The target is a recombinase from Pseudoflavonifractor sp. An176, possibly just one domain of the protein. Its site is a largely helical surface of aromatic and aliphatic side chains, bordered by loops and several arginines. The binder was a 116-residue nanobody, numbered sequentially along its chain, as is the target.

Target sequence: MRAFLYCRVAHDDSFALEHQRFLLQLYATQAGYTIIGAADEYGSGLTLDRPALQKVTEAVVAGKVDVVLVHNLTRIGREWGMTKSYIDLLTRHKVKLLCIRDRLLFDENGAAPILTIKNAECPL

Starting nanobody: EVQLQASGGGLVQAGGSLRLSCAASRSISDLDSWGWYRQAPGKQRELVASIFVSGLPLYPDSVKGRFAISRDNAENTVYLQMNSLKPEDTAVYYCNTFDDDDNPFWGQGTQVTVSS

The two are predicted to dock like this:
């Protein structure tokens, strides 16, 4: 799968952002994903109008992405209605959303738990 | 706010084991994620283990299979079990956590020294 990584923290703390990015990279590598891009930012989860999230959207619309990886749903937005609208955008483009913190996958069938890394038997 | 106290460091021979503890000043059941980092003299701080609230652990390849992170919510403590220690594991080890607003909280470092 072709993966795009997205990281966001609300406060200007480069360490918090680097922590998210590194964990997403570790997960994607162990899952056997091809990392095709990443975007990081400091920004409020109260709006979807964020430059790095727009880079994710551009890659999704261009058909380059199979899965978007985030720490959890609040990386997308802190309000369910806007977060759901973004998930719907991904689903319309046949792109999955993977939340590594909660082991949740969102696709055209809704939310489902992930029992193994990538469901692709990435051995430890 | 949370205060973290790291302990359990020491001097050990190569091939040996140590267990680090990171005790929190309050319940950890709602803290987002936990990490252990290390920094050797003249090097950048690096992550060596992370564990999410869900219990999912992640490790870089340099320690994978040798280190194990765990959490004990009843004791408000996170552990790092370090096995098969090598001289290159010599560093100051720090624990950290994040709240729901991405505010980081750090423990004081604990020195681990692995002699050859």
């Amino acid at each position: 799968m072709r993966a795009f990584l997205y990281c966001r923290v609300a406060h200007d703390d480069s360490f918090a952002l680097e922590h998210q990015r590194f964990l997403l990279q570790l997960y994607a590598t162990q899952a056997g994903y091809t990392i095709i891009g990443a975007a990081d930012e400091y920004g409020s989860g109260l709006t979807l109008d964020r430059p790095a999230l727009q880079k994710v959207t551009e890659a999704v619309v261009a058909g380059k992405v199979d899965v978007v990886l985030v720490h959890n749903l609040t990386r997308i937005g802190r309000e369910w209605g806007m977060t759901k609208s973004y998930i719907d955008l991904l689903t319309r483009h046949k792109v999955k959303l993977l939340c590594i913190r909660d082991r949740l996958l969102f696709d055209e069938n809704g939310a489902a738990p992930i029992l193994t890394i990538k469901n692709a038997e990435c051995p430890l | 706010e949370v205060q973290l106290q790291a302990s359990g460091g020491g001097l050990v021979q190569a091939g040996g084991s140590l267990r680090l503890s990171c005790a929190a000043s309050r319940s950890i059941s709602d803290l987002d994620s936990w990490g252990w980092y290390r920094q050797a003299p003249g090097k950048q701080r690096e992550l060596v283990a992370s564990i999410f609230v869900s219990g999912l652990p992640l490790y870089p390849d340099s320690v994978k299979g040798r280190f194990a992170i765990s959490r004990d919510n009843a004791e408000n403590t996170v552990y790092l079990q370090m096995n098969s220690l090598k001289p290159e594991d010599t560093a100051v080890y720090y624990c950290n956590t994040f709240d729901d607003d991405d505010n980081p909280f750090w423990g004081q470092g604990t020195q681990v020294t692995v002699s050859s």

All structures and changes in binding described here came from a computer model judging predicted interfaces, not from experiment.

## Variant 1: positions 32 and 98

Mutating aspartate 32 to glutamate and phenylalanine 98 to leucine was predicted to be harmless, but no improvement. In CDR1, Glu32 kept the salt bridge to target Arg101 but stopped packing against His71. In CDR3, Leu98 still covered target Ala16 and His19, and also reached Phe15. The starting design remained the running best.

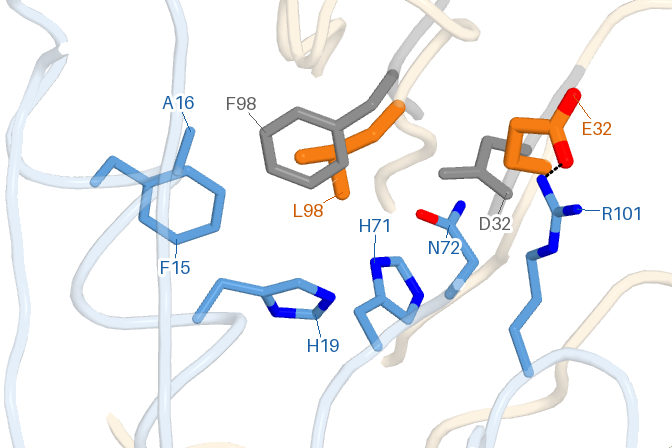
Phenylalanine 98 to leucine and aspartate 32 to glutamate near target Phe15, His19 and Arg101, with old side chains gray, new ones orange and target residues blue. In every panel, a dashed line is a polar contact in that particular model; the text goes by what most predictions agree on, which may be fewer bonds.

## Variant 2: positions 32 and 33

With aspartate 32 to glutamate and serine 33 to alanine, the model found binding far less likely. It could not place the nanobody reliably. Ser33 had only grazed target His19 and His71, but since Glu32 was tolerated before, its hydroxyl may have helped shape CDR1.

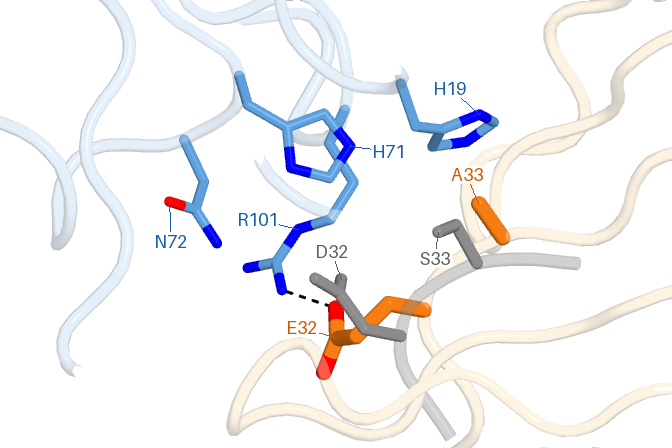
Aspartate 32 to glutamate and serine 33 to alanine, with target His19, His71 and Arg101.

## Variant 3: positions 54 and 58

Serine 54 to histidine with leucine 58 to isoleucine, both in CDR2, underperformed badly in silico. Ser54 had hydrogen-bonded to the backbone of target Arg101, and Leu58 had lain against Leu23 and Tyr27. No credible complex emerged to show which change mattered.

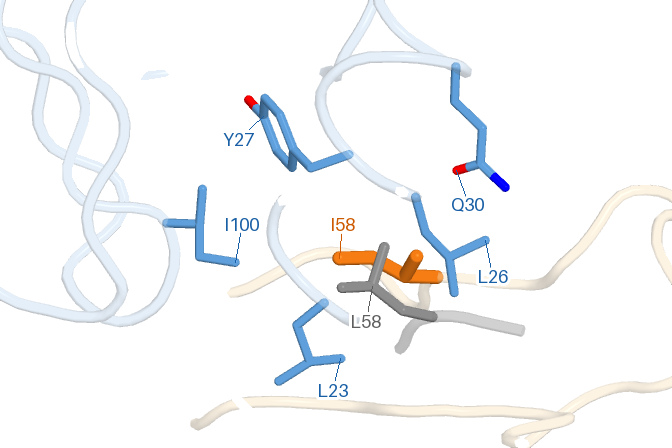
Leucine 58 to isoleucine, with target Leu23, Leu26 and Tyr27.

## Variant 4: position 32

Aspartate 32 to serine left predicted affinity about unchanged and was not retained. The serine lost the salt bridge to target Arg101, but the binder's Asp100 formed one instead, which may have compensated.

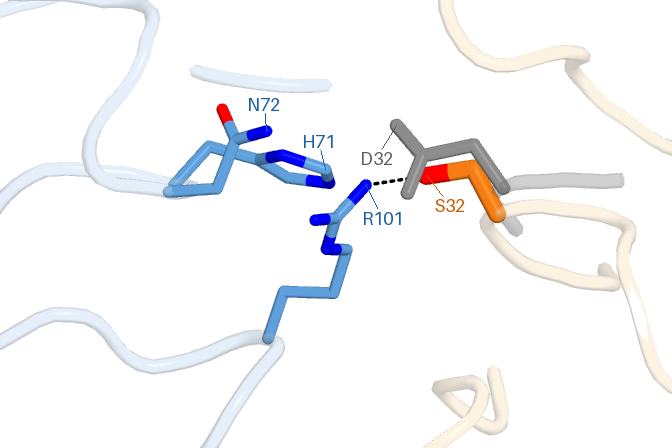
Aspartate 32 to serine, with target His71, Asn72 and Arg101.

## Variant 5: position 34

Tryptophan 34 to phenylalanine was predicted to be helpful, and became the running best. Neither side chain made lasting contact with the target, although the binder's Asn103 gained a hydrogen bond to target His11. The smaller ring perhaps let the loops settle differently.

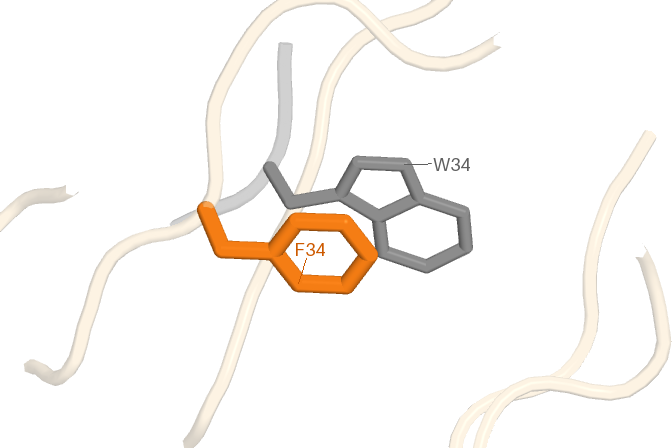
Tryptophan 34 to phenylalanine, with no target residue close enough to draw.

## Variant 6: positions 52 and 56

Phenylalanine 52 to asparagine with leucine 56 to methionine was predicted to be very harmful. The docking became uncertain. Phe52 had nestled among target Leu23, His71, Ile100 and Arg101, while Leu56 had rested on Tyr27 and Arg103. Replacing the ring with a small polar amide was the more drastic change, though it was not tested alone.

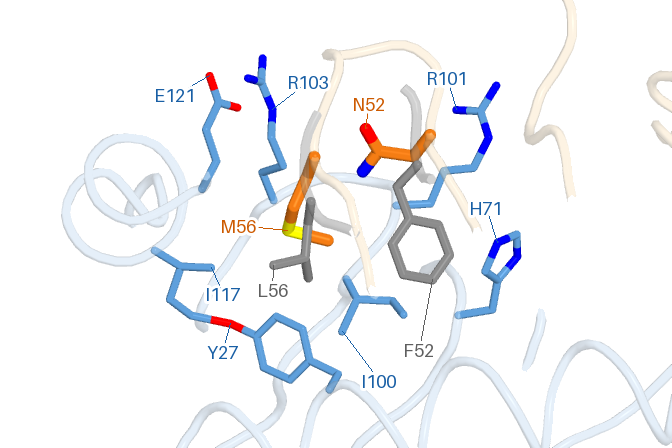
Phenylalanine 52 to asparagine and leucine 56 to methionine, with target Tyr27, His71, Ile100 and Arg101.

## Variant 7: position 54

Predicted affinity was lower with serine 54 to glutamate. The hydrogen bond to the backbone of target Arg101 disappeared, and Glu54 leaned on target Arg103 without forming a salt bridge. The binder's Leu56 lost that arginine, and its Ser50 lost target Leu23.

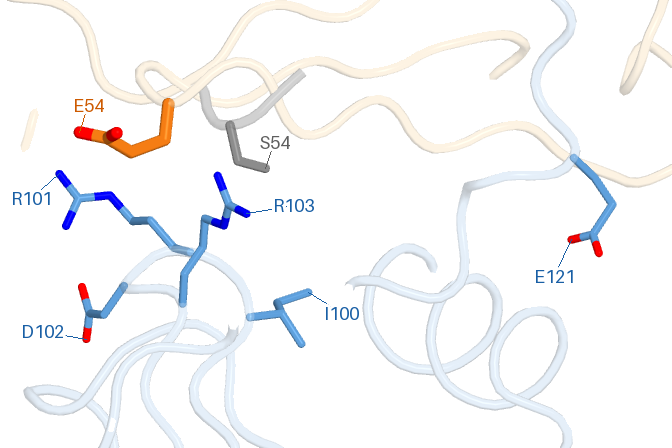
Serine 54 to glutamate, with target Arg101, Asp102 and Arg103.

## Variant 8: positions 54 and 56

Serine 54 to glutamate together with leucine 56 to glutamate outperformed the running best in silico and replaced it. This time Glu54 formed a salt bridge with target Arg103. Position 56 left target Tyr27 and Arg103 to pack against Thr116 and Ile117, hydrogen-bonding to the latter's backbone. In the framework, binder Arg45 gained target Phe15 and a salt bridge to Glu18.

Since Glu54 alone had been unfavorable, the second mutation made the difference here, plausibly by freeing Arg103 for pairing.

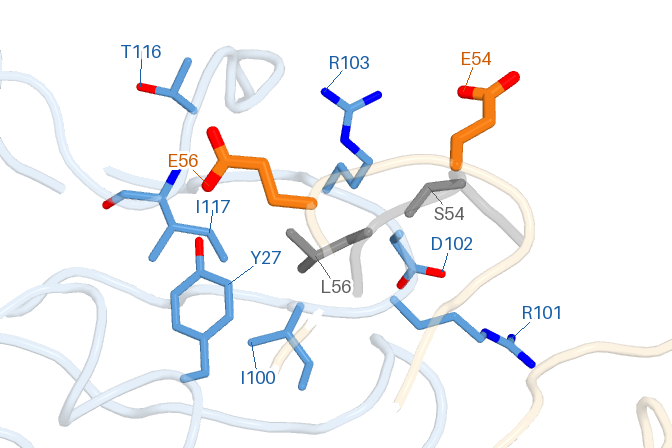
Serine 54 and leucine 56 to glutamate, with target Arg103, Thr116 and Ile117.

## Variant 9: positions 56 and 98

Glutamate 56 to leucine plus phenylalanine 98 to tyrosine made binding much less likely, by the model. No dependable pose was found. A leucine side chain cannot hydrogen-bond to target Ile117, and the tyrosine hydroxyl may have fitted poorly against target Phe15, Ala16 and His19, where Phe98 had packed.

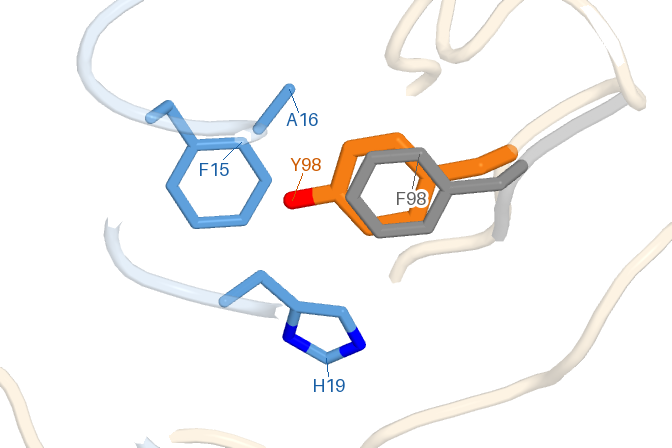
Phenylalanine 98 to tyrosine, laid onto the earlier design's pose, with target Phe15, Ala16 and His19.

## Variant 10: position 50

Serine 50 to tryptophan gave higher predicted affinity and was carried forward in the new running best. The serine had scarcely reached target Leu23, whereas the indole packed against both Leu23 and His19, apparently filling spare room over the helix. The binder's Asn96 also picked up target Phe15.

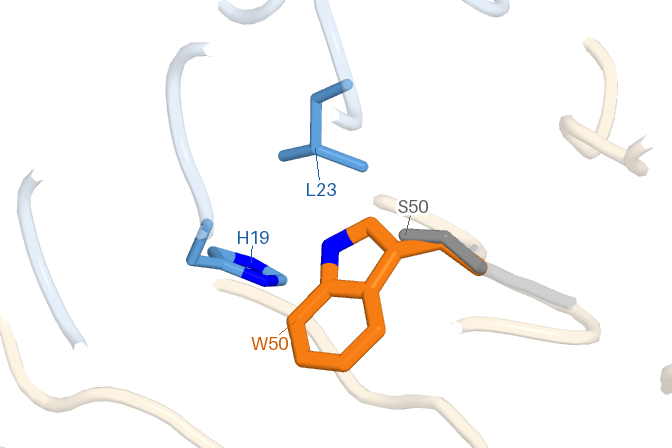
Serine 50 to tryptophan, with target His19 and Leu23.

## Variant 11: positions 58 and 102

Leucine 58 to isoleucine with aspartate 102 to serine underperformed in silico. Ile58 kept the leucine's contacts with target Leu26 and Tyr27, but Ser102 gave up a salt bridge to target Arg75. That lost charge pair was the visible cost, although isoleucine's branching may also have contributed.

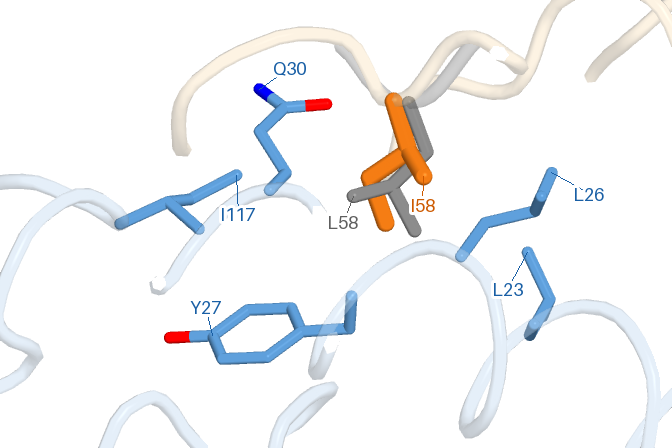
Leucine 58 to isoleucine, with target Leu26 and Tyr27.

## Variant 12: positions 53 and 56

The combination of valine 53 to isoleucine and glutamate 56 to leucine was predicted to be harmful. Position 53 stayed largely clear of the target. Leu56 still touched target Ile117 but lost the backbone hydrogen bond and Thr116, a plausible cause. The milder penalty here suggested that Tyr98 had contributed to the collapse of variant 9.

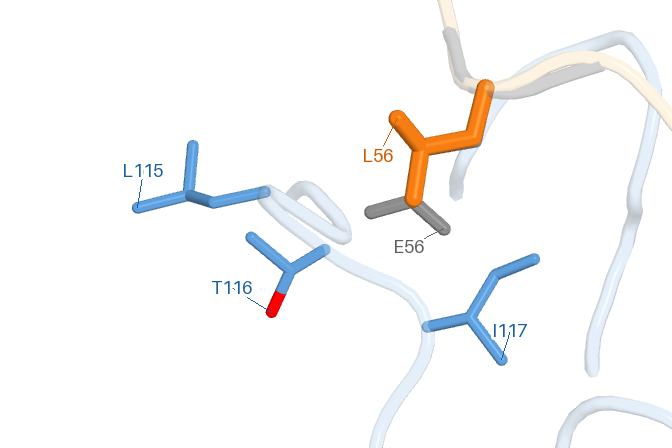
Glutamate 56 to leucine, with target Leu115, Thr116 and Ile117.

## Variant 13: positions 52 and 57

Predicted affinity was far lower for phenylalanine 52 to glycine with proline 57 to tyrosine. Gly52 lost all the ring's packing, and the pose shifted. Tyr57 kept the backbone hydrogen bond to target Gln30 and reached Ile117 and Lys118, but binder Trp50 left target His19 and binder Glu56 left target Ile117. New peripheral contacts apparently could not repay the losses at the center.

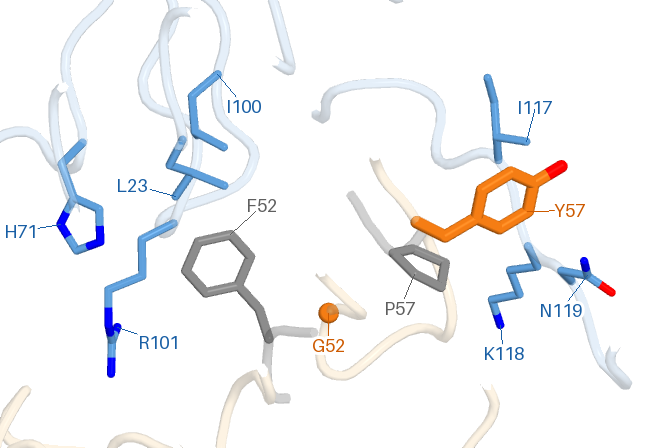
Phenylalanine 52 to glycine and proline 57 to tyrosine, with target Leu23, Ile100, Ile117 and Lys118.

## Variant 14: positions 58 and 59

Leucine 58 to glutamine and tyrosine 59 to phenylalanine together underperformed by a wide margin in silico. The polar Gln58 only skimmed target Leu26 and Tyr27, and binder residues 57 and 59 lost their backbone hydrogen bonds to target Gln30. This stretch of CDR2 seemed to loosen as a unit.

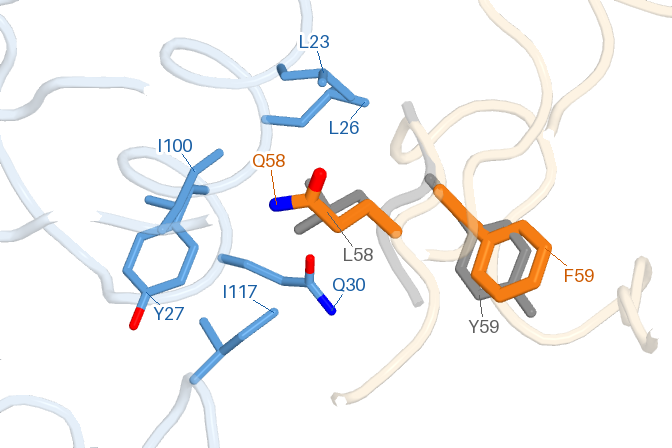
Leucine 58 to glutamine and tyrosine 59 to phenylalanine, with target Leu26, Tyr27 and Gln30.

## Variant 15: positions 32 and 57

Aspartate 32 to leucine with proline 57 to leucine was predicted to be strongly harmful. Leu32 lost target Arg101, and binder Phe52 slipped off target His71 and Arg101. Leu57 kept its backbone bond to target Gln30. As serine had been tolerated at 32, the missing charge alone seemed insufficient; a greasy residue there, or losing proline's rigidity, may have mattered.

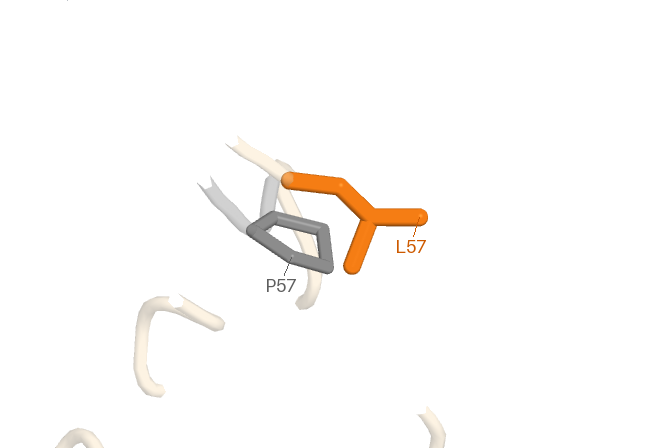
Proline 57 to leucine, with no target residue close enough to draw.

## Variant 16: position 104

Proline 104 to threonine was predicted to be harmless, leaving the running best in place. Both side chains packed against target Phe15, so this CDR3 contact did not appear to need proline's ring.

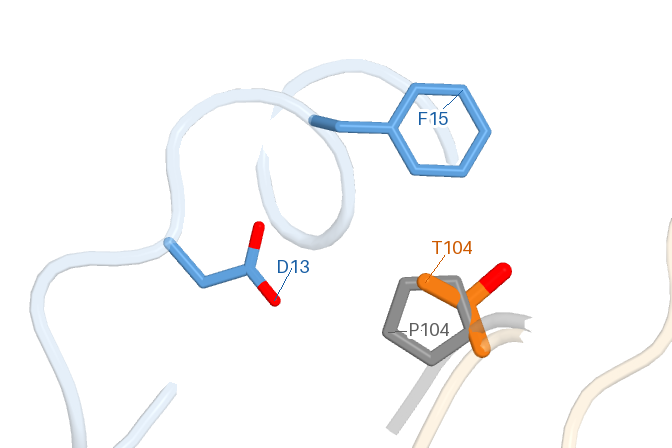
Proline 104 to threonine, with target Asp13 and Phe15.

## Variant 17: positions 52 and 55

By the model, phenylalanine 52 to lysine with glycine 55 to leucine was far less likely to bind. No convincing arrangement was found. Lysine would put a positive charge against target Leu23, Ile100 and Arg101, while leucine might strain the CDR2 turn, where Gly55 had just brushed target Arg103.

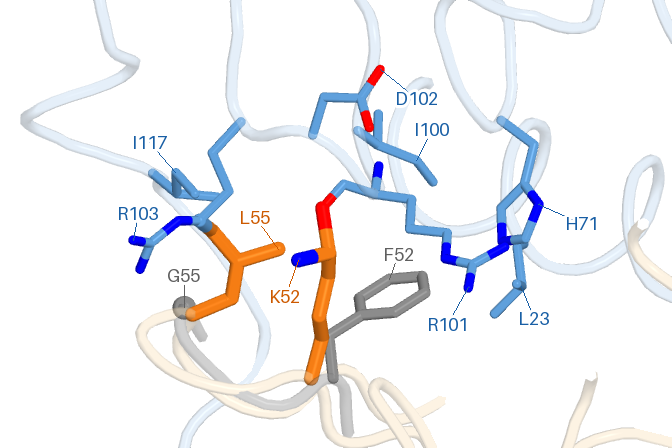
Phenylalanine 52 to lysine and glycine 55 to leucine, with target Leu23, Ile100, Arg101 and Arg103.

## Variant 18: position 58

Leucine 58 to alanine sharply lowered predicted affinity. This mutation alone left the model without a reliable pose. A methyl group presumably could not cover target Leu26 and Tyr27 as leucine had, marking this position as a hydrophobic anchor.

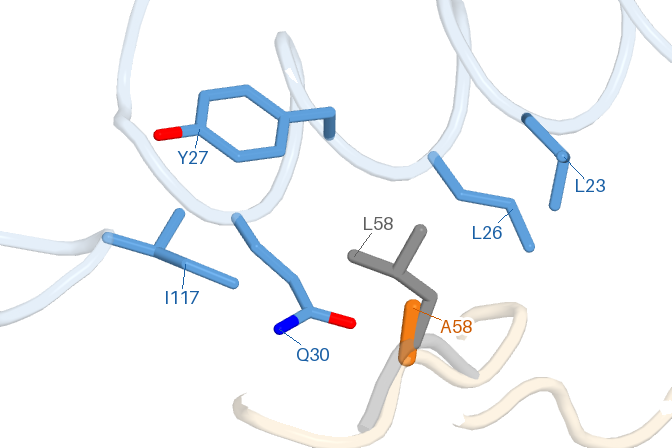
Leucine 58 to alanine, laid onto the earlier design's pose, with target Leu26 and Tyr27.

## Variant 19: position 55

Glycine 55 to arginine was predicted to be harmful. Arg55 gained a hydrogen bond to the backbone of target Ile100, but brought its charge close to target Arg103. Binder Glu54 lost its salt bridge to that arginine, and binder Phe52 lost target Leu23 and His71. Repulsion and crowding probably outweighed the new bond.

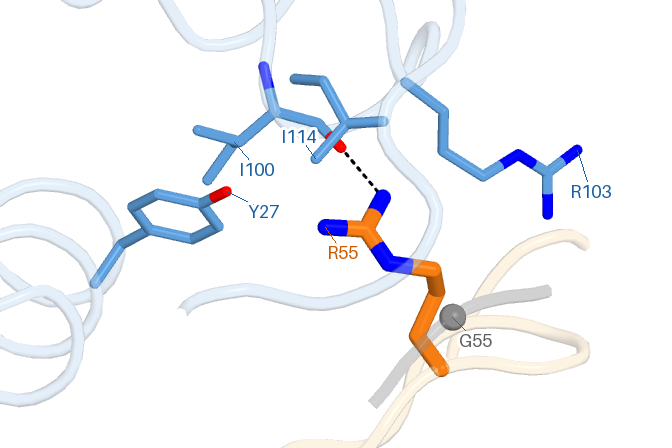
Glycine 55 to arginine, with target Ile100 and Arg103.

## What the target wants

The best design overall was variant 10, which far outperformed the start in silico and had a confidently predicted interface. It carried tryptophan 34 to phenylalanine, serine 50 to tryptophan, serine 54 to glutamate and leucine 56 to glutamate.

Final nanobody: EVQLQASGGGLVQAGGSLRLSCAASRSISDLDSFGWYRQAPGKQRELVAWIFVEGEPLYPDSVKGRFAISRDNAENTVYLQMNSLKPEDTAVYYCNTFDDDDNPFWGQGTQVTVSS

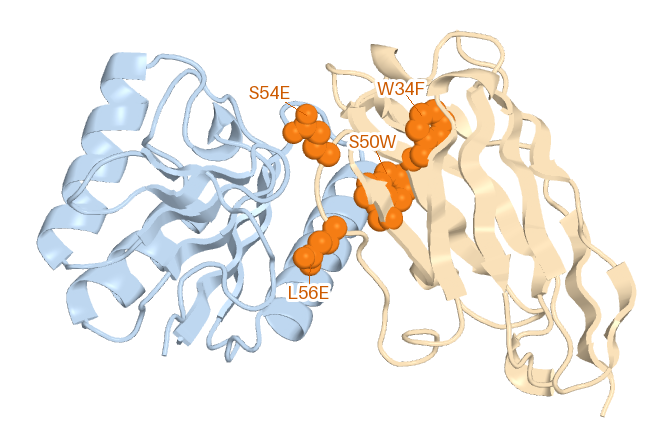
The final complex, with the target pale blue, the binder pale orange and side chains that differ from the start as orange spheres.

The predictions favored a hydrophobic center in CDR2: Trp50 over target His19 and Leu23, Phe52 between target Leu23, His71, Ile100 and Arg101, and Leu58 on target Leu26 and Tyr27. Binder Tyr37, Leu47 and Phe98 extended this cover along the helix, while the backbone at 57 and 59 held target Gln30. Away from the interface, phenylalanine was preferred to tryptophan at 34.

Around that center, the model favored acidic residues: Asp102 facing target Arg75, and Glu54 facing target Arg103, provided Glu56 was there too, reaching the target's Ile117 backbone. Position 32 accepted aspartate, glutamate or serine, and 104 accepted threonine.

The predictions argued against small or polar residues at 58, positive charge at 55, and replacing the ring at 52, though that was only tried alongside other mutations.